# Designing a minibinder against a Lacticaseibacillus DUF6877 family protein

Target sequence: MSEDAKRVEEYADRLTKVANKIPIEMLEDIQKRMGDWALSGQSMGAPYIGNLVKNAERMADMAEAEK

Starting minibinder: MEEIVRFFRFLQRFFEEFEEEFSEAMRRARSLEELKRYFERFKEEFLSYKEELVREASKIFGLSEEEVRALFKLFLPLLEAILERRVKEKEREQ

Folding the sequences together gives this model.
């Protein structure tokens, strides 16, 4: 498995864990940004995607703290 | 690179068509239980055919099966979470 594919799987695993904990508006924004990134021919293992995942994780942490 | 773009255009069209069908089902559903069963059936059917879809997409678009699988794994949970939220929003409105 390529290093890029491994990173994409890592991002996928991390995102799956928090997808139901973040606002739907953020889910839709992430989906759009990832789709646009992919359609521009860029790697889905790039740091840009990793930052989207990291921001989702931060939002999930904030949502949990507010409960 | 070009293969990945062609694959994502196909995926985008596929998901857009499914989202339209699901939105129509949400408007026409007589009960939330009916809509939830539709969504669960969709998920089960996709999982049962996932490896076949990976192999076919790999052949059609010239991507490795690992690349196709990783990309499905990245995008599918988002679609699932979004649709699940729309079901929950409809439940709250009733």
């Amino acid at each position: 498995m390529s290093e890029d594919a491994k990173r994409v799987e890592e991002y996928a695993d991390r995102l799956t864990k928090v997808a139901n904990k973040i606002p739907i508006e953020m889910l839709e924004d992430i989906q759009k940004r990832m789709g646009d990134w992919a359609l521009s021919g860029q790697s889905m293992g790039a740091p840009y995607i990793g930052n989207l995942v990291k921001n989702a994780e931060r939002m999930a942490d904030m949502a949990e703290a507010e409960k | 690179m070009e293969e990945i773009v062609r694959f994502f255009r196909f995926l985008q069209r596929f998901f857009e068509e499914f989202e339209e069908e699901f939105s129509e089902a949400m408007r026409r559903a007589r009960s939330l239980e009916e809509l939830k069963r539709y969504f669960e059936r969709f998920k089960e059917e996709f999982l049962s055919y996932k490896e076949e879809l990976v192999r076919e997409a790999s052949k059609i678009f010239g991507l490795s099966e690992e690349e196709v699988r990783a990309l499905f794994k990245l995008f599918l949970p988002l679609l699932e979470a979004i649709l699940e939220r729309r079901v929950k929003e409809k439940e709250r409105e009733q």

All structures here were predicted, and the binding outcomes came from scoring those models rather than from measurement.

## Lys73His and Leu78Glu

This double mutant scored far below the starting design, our initial template, and could not be placed reliably on the target. In the binder's third helix, Lys73 had formed a salt bridge with target Asp13, while Leu78 lay against Leu15, Gln31 and Met34. Histidine probably gave up the charge pair and glutamate brought charge to a largely greasy patch; either could have been responsible.

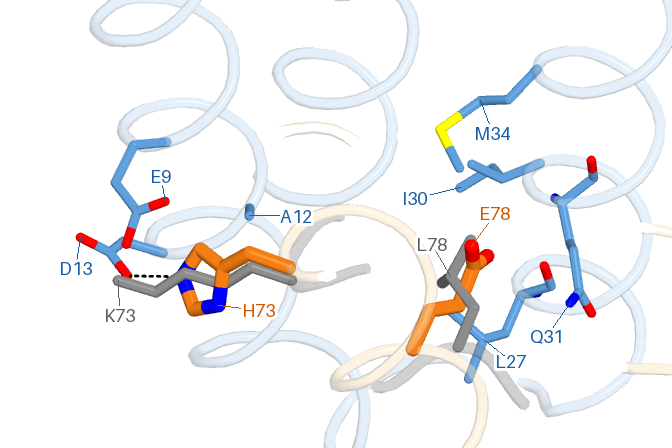
Leu78Glu and Lys73His near target Ala12, Asp13, Gln31 and Met34, with old side chains gray, new ones orange and target residues blue. In every panel, a dashed line is a polar contact in that particular model; the text counts only contacts that most of the models share.

## Leu74His, Phe75Asn and Arg85Met

Predicted affinity was far lower, and no convincing complex emerged. Leu74 had nestled among target Val8, Tyr11, Ala12, Met34 and Met44, with Phe75 beside it on both methionines. Polar replacements likely suited that surface poorly, although methionine also removed the side chain through which Arg85 hydrogen-bonded to the target backbone at Ala19 and Ile22.

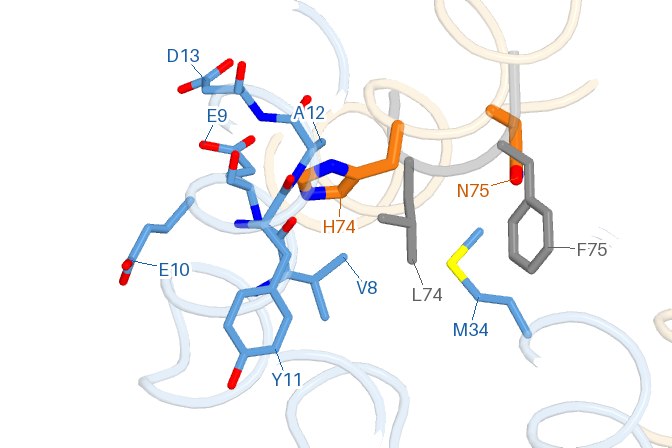
Leu74His and Phe75Asn overlaid on the template, near target Val8, Tyr11, Ala12 and Met34.

## Arg13Gly, Glu66Asp and Glu89Ile

The modelled interface improved, and this mutant became the template. Glu89 had only grazed target Ile24, whereas isoleucine packed against it, a plausible hydrophobic gain. The shorter Asp66 still touched target Met1 but lost the hydrogen bond to its backbone, and position 13 made no lasting contact in either form. Binder Phe8 also traded Met44 for Gly35 and Leu39. No single mutation could be credited.

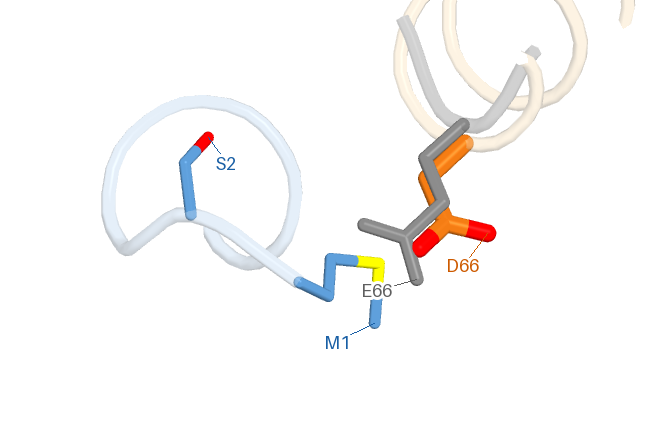
Glu66Asp beside target Met1 and Ser2.

## Phe75Leu

Predicted affinity was essentially unchanged, so the template stayed. Phenylalanine had rested on target Met34 and Met44, while leucine merely brushed Met34. The aromatic ring was apparently dispensable.

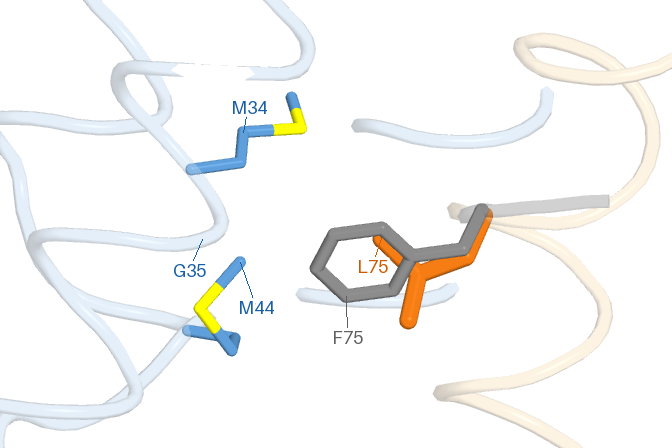
Phe75Leu with target Met34, Gly35 and Met44.

## Leu74Glu and Ile82Glu

This pair scored far below the template and left the binder's placement uncertain. Leu74 had occupied the hydrophobic patch around target Val8 and Met34, and Ile82 had lain across Leu27, Glu28 and Gln31. Burying carboxylates there would cost hydration, and Glu82 might also have repelled Glu28.

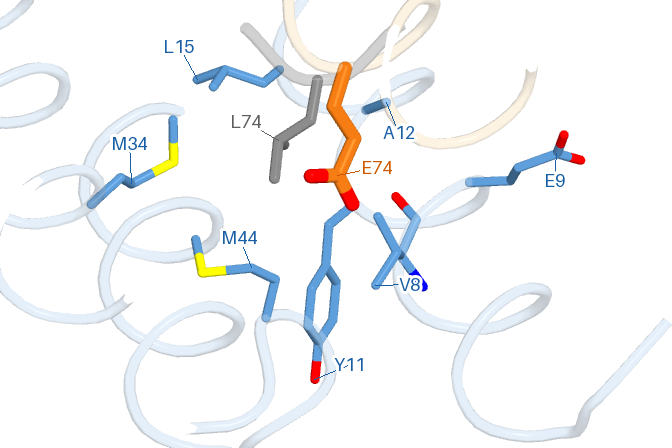
Leu74Glu overlaid on the template, among target Val8, Tyr11, Ala12, Met34 and Met44.

## Pro77Leu

Predicted affinity was higher with this single mutation, which was carried forward. Proline had scarcely reached target Thr16; leucine packed against Ala12 and Leu15. The gain probably reflected added nonpolar contact, and perhaps a more regular third helix, since leucine restores the backbone NH that proline lacks. It came despite binder Leu74 losing contact with Tyr11 and Met44.

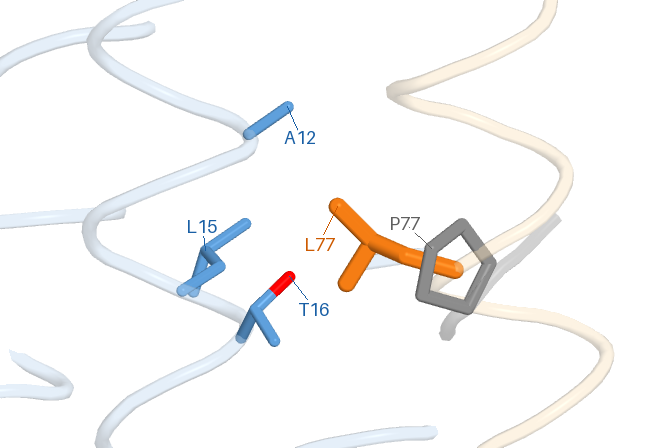
Pro77Leu alongside target Ala12, Leu15 and Thr16.

## Ser58Ala and Leu71Thr

The mutant scored level with the template and was not kept. Position 58, in the binder's second helix, stayed clear of the target. Threonine gave up Leu71's packing on target Met44 and only skimmed Val8, suggesting that this leucine contributed little.

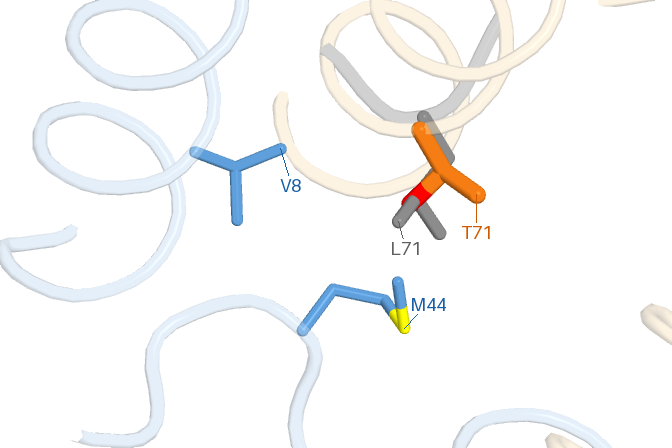
Leu71Thr with target Val8 and Met44.

## Met1Ser and Glu80Phe

The modelled interface improved, making this the new template. The binder's Met1 had hardly touched target Gly41, but Ser1 formed a backbone-to-backbone hydrogen bond with that loop residue. Binder Ile4 also picked up Ala38, and Leu74 regained Met44. Position 80 had no persistent target contact before or after. Better seating of the N-terminus was a reasonable explanation, though the two mutations were never separated.

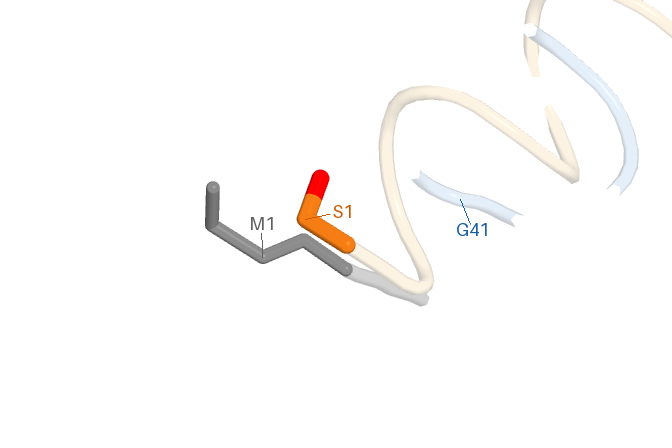
Met1Ser next to target Gly41.

## Ser31Thr, Leu71Thr and Phe75Met

Predicted affinity held about steady, and the template was retained. Binder position 31 lay in a loop outside the interface. Thr71 and Met75 both let go of target Met44, as did Leu74, but Met75 kept Met34. Binder Phe8 reached Met44 and Leu78 reached Met34, which may have compensated.

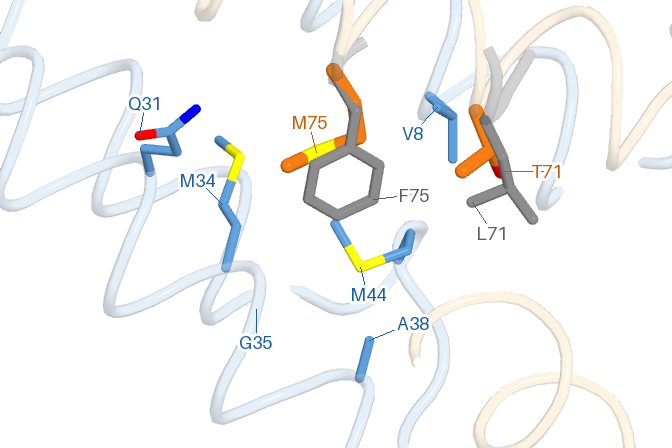
Phe75Met and Leu71Thr near target Val8, Met34 and Met44.

## Arg55Lys, Leu71Thr and Phe75Met

This combination also scored about the same as the template and was set aside. Neither residue at position 55, in the second helix, engaged the target. The repacking around target Met34 and Met44 recurred, with Leu78 additionally touching Leu15, reinforcing the impression that positions 71 and 75 had some latitude.

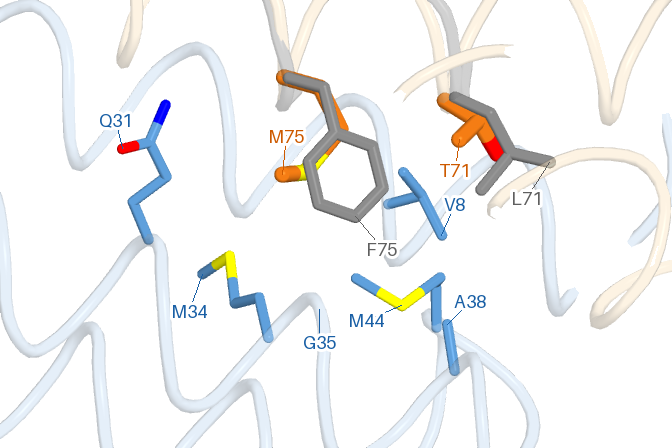
Phe75Met and Leu71Thr with target Val8, Gln31, Met34 and Met44.

## Leu71Gly, Leu74Trp and Arg85Tyr

The modelled interface deteriorated severely, with no dependable binding mode. Tryptophan may have been too bulky for Leu74's place among target Val8, Ala12, Met34 and Met44. Glycine, meanwhile, removed Leu71's side chain and could have loosened the helix, while tyrosine was unlikely to reproduce Arg85's hydrogen bonds.

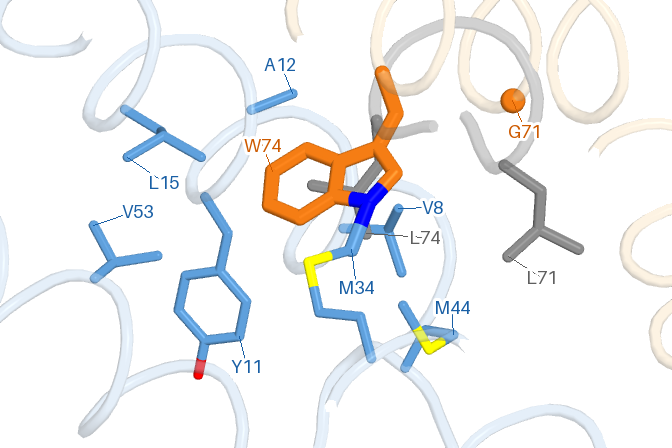
Leu74Trp and Leu71Gly among target Val8, Ala12, Met34 and Met44.

## Ser1Tyr, Phe8Trp and Arg85Ser

Predicted affinity was much lower. Tyr1 leaned on target Gly41 without the backbone hydrogen bond, and Ser85 kept Ile24 but lost the bonds to Ala19 and Ile22. In the first helix, Trp8 touched Gly35, Ala38 and Leu39 just as phenylalanine had. However, binder Ile4, Leu74 and Phe75 each lost a contact, so the larger aromatics may have disturbed the neighboring packing.

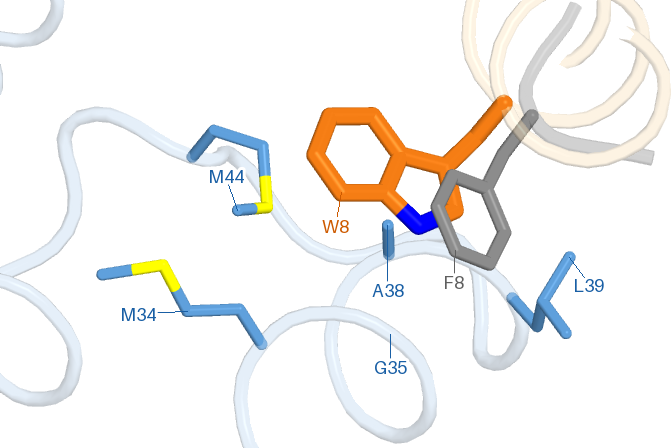
Phe8Trp against target Gly35, Ala38 and Leu39.

## Ile4Leu, Glu19Trp and Arg85Ser

This mutant scored below the template. Ile4 had packed on target Ala38, whereas leucine only glanced off Gln42. Ser85 again retained Ile24 without arginine's hydrogen bonds, and binder position 19 made no stable target contact either way. Lost packing at position 4 was one possible cause, but it was not isolated.

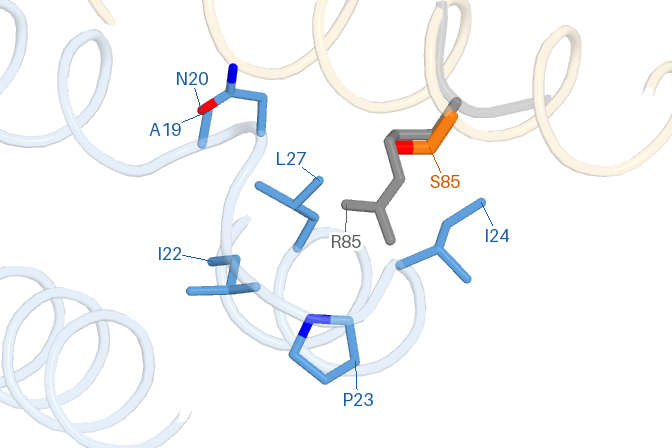
Arg85Ser near target Ala19, Ile22 and Ile24.

## Arg85Ala

The modelled interface neither improved nor deteriorated appreciably, and arginine stayed in the template. Alanine still touched target Ile24 but could not hydrogen-bond to Ala19 or Ile22, while binder Leu74 regained Tyr11. Those bonds thus seemed expendable, and their loss alone was unlikely to explain the earlier declines involving position 85.

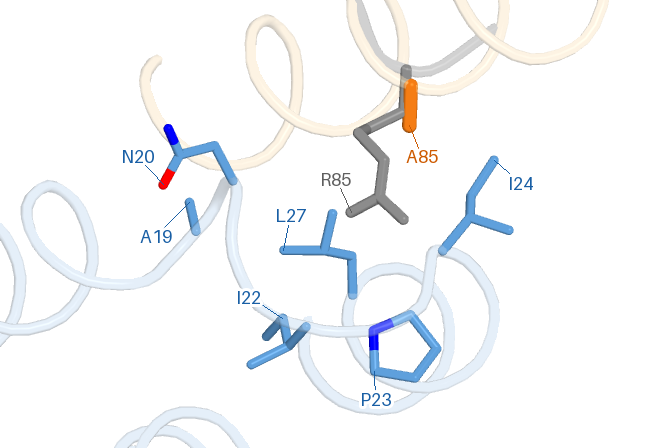
Arg85Ala near target Ala19, Ile22 and Ile24.

## Phe75His, Leu78Tyr and Ala81Asp

Predicted affinity was sharply lower, and the model gave no trustworthy arrangement of the chains. The original residues had met target Met34 and Met44, Gln31, and Leu27, respectively. Histidine added polarity beside the methionines, tyrosine added bulk, and aspartate would have faced a leucine with its charge. Any of these might have disrupted the fit.

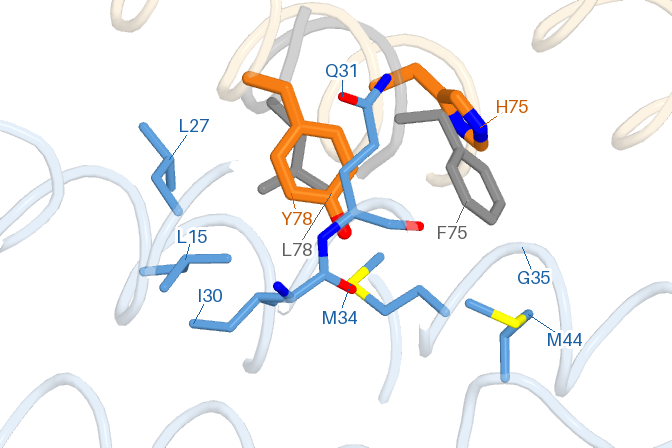
Leu78Tyr and Phe75His near target Leu27, Gln31, Met34 and Met44.

## Leu77Arg, Ile82Phe and Arg86Met

The mutant scored below the template. Arg77 exchanged leucine's packing on target Ala12 and Leu15 for a salt bridge to Asp13 and a hydrogen bond to Thr16. Met86 lost the salt bridge with Glu28. Phe82 kept isoleucine's partners, but binder Leu78, Ala81 and Ile89 all lost contacts, perhaps because the ring pushed the helix outward. The new polar interactions apparently did not cover these losses.

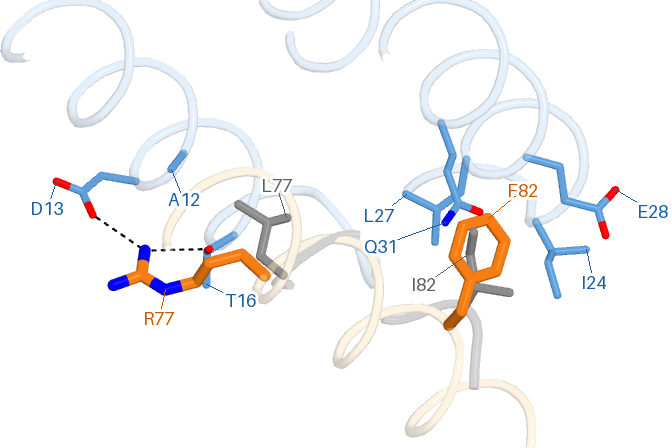
Ile82Phe and Leu77Arg with target Ala12, Asp13, Thr16, Leu27, Glu28 and Gln31.

## The final design

The best design carried Met1Ser, Arg13Gly, Glu66Asp, Pro77Leu, Glu80Phe and Glu89Ile. It scored far above the start, with a confidently modelled interface.

Final sequence: SEEIVRFFRFLQGFFEEFEEEFSEAMRRARSLEELKRYFERFKEEFLSYKEELVREASKIFGLSEDEVRALFKLFLLLLFAILERRVKIKEREQ

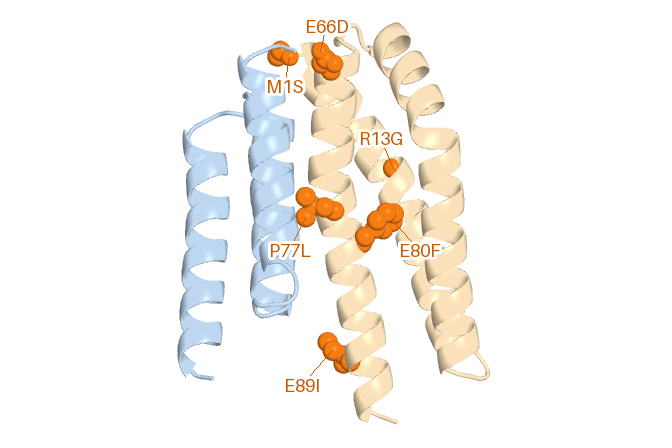
The final complex, with the target pale blue, the binder pale orange and side chains differing from the start as orange spheres.

## What this target wants from a binder

The predictions favored a nonpolar face along the binder's third helix: Leu74 among target Val8, Ala12, Met34 and Met44; Leu77 on Ala12 and Leu15; Leu78 on Gln31; Ala81 and Ile82 against Leu27; and Ile89 on Ile24. Only Leu77 was shown to help on its own. The best model flanked this face with salt bridges from Lys73 to Asp13 and Arg86 to Glu28, and added Ser1 bonded to Gly41, with Ile4 and Phe8 covering Ala38.

Position 71 tolerated threonine, 75 leucine or methionine, and 85 alanine. The predictions argued against charged or much bulkier residues at 74, 77, 78, 81 and 82, polar residues at 74 and 75, and large aromatics replacing Ser1 and Phe8, although all these warnings came from combined mutations.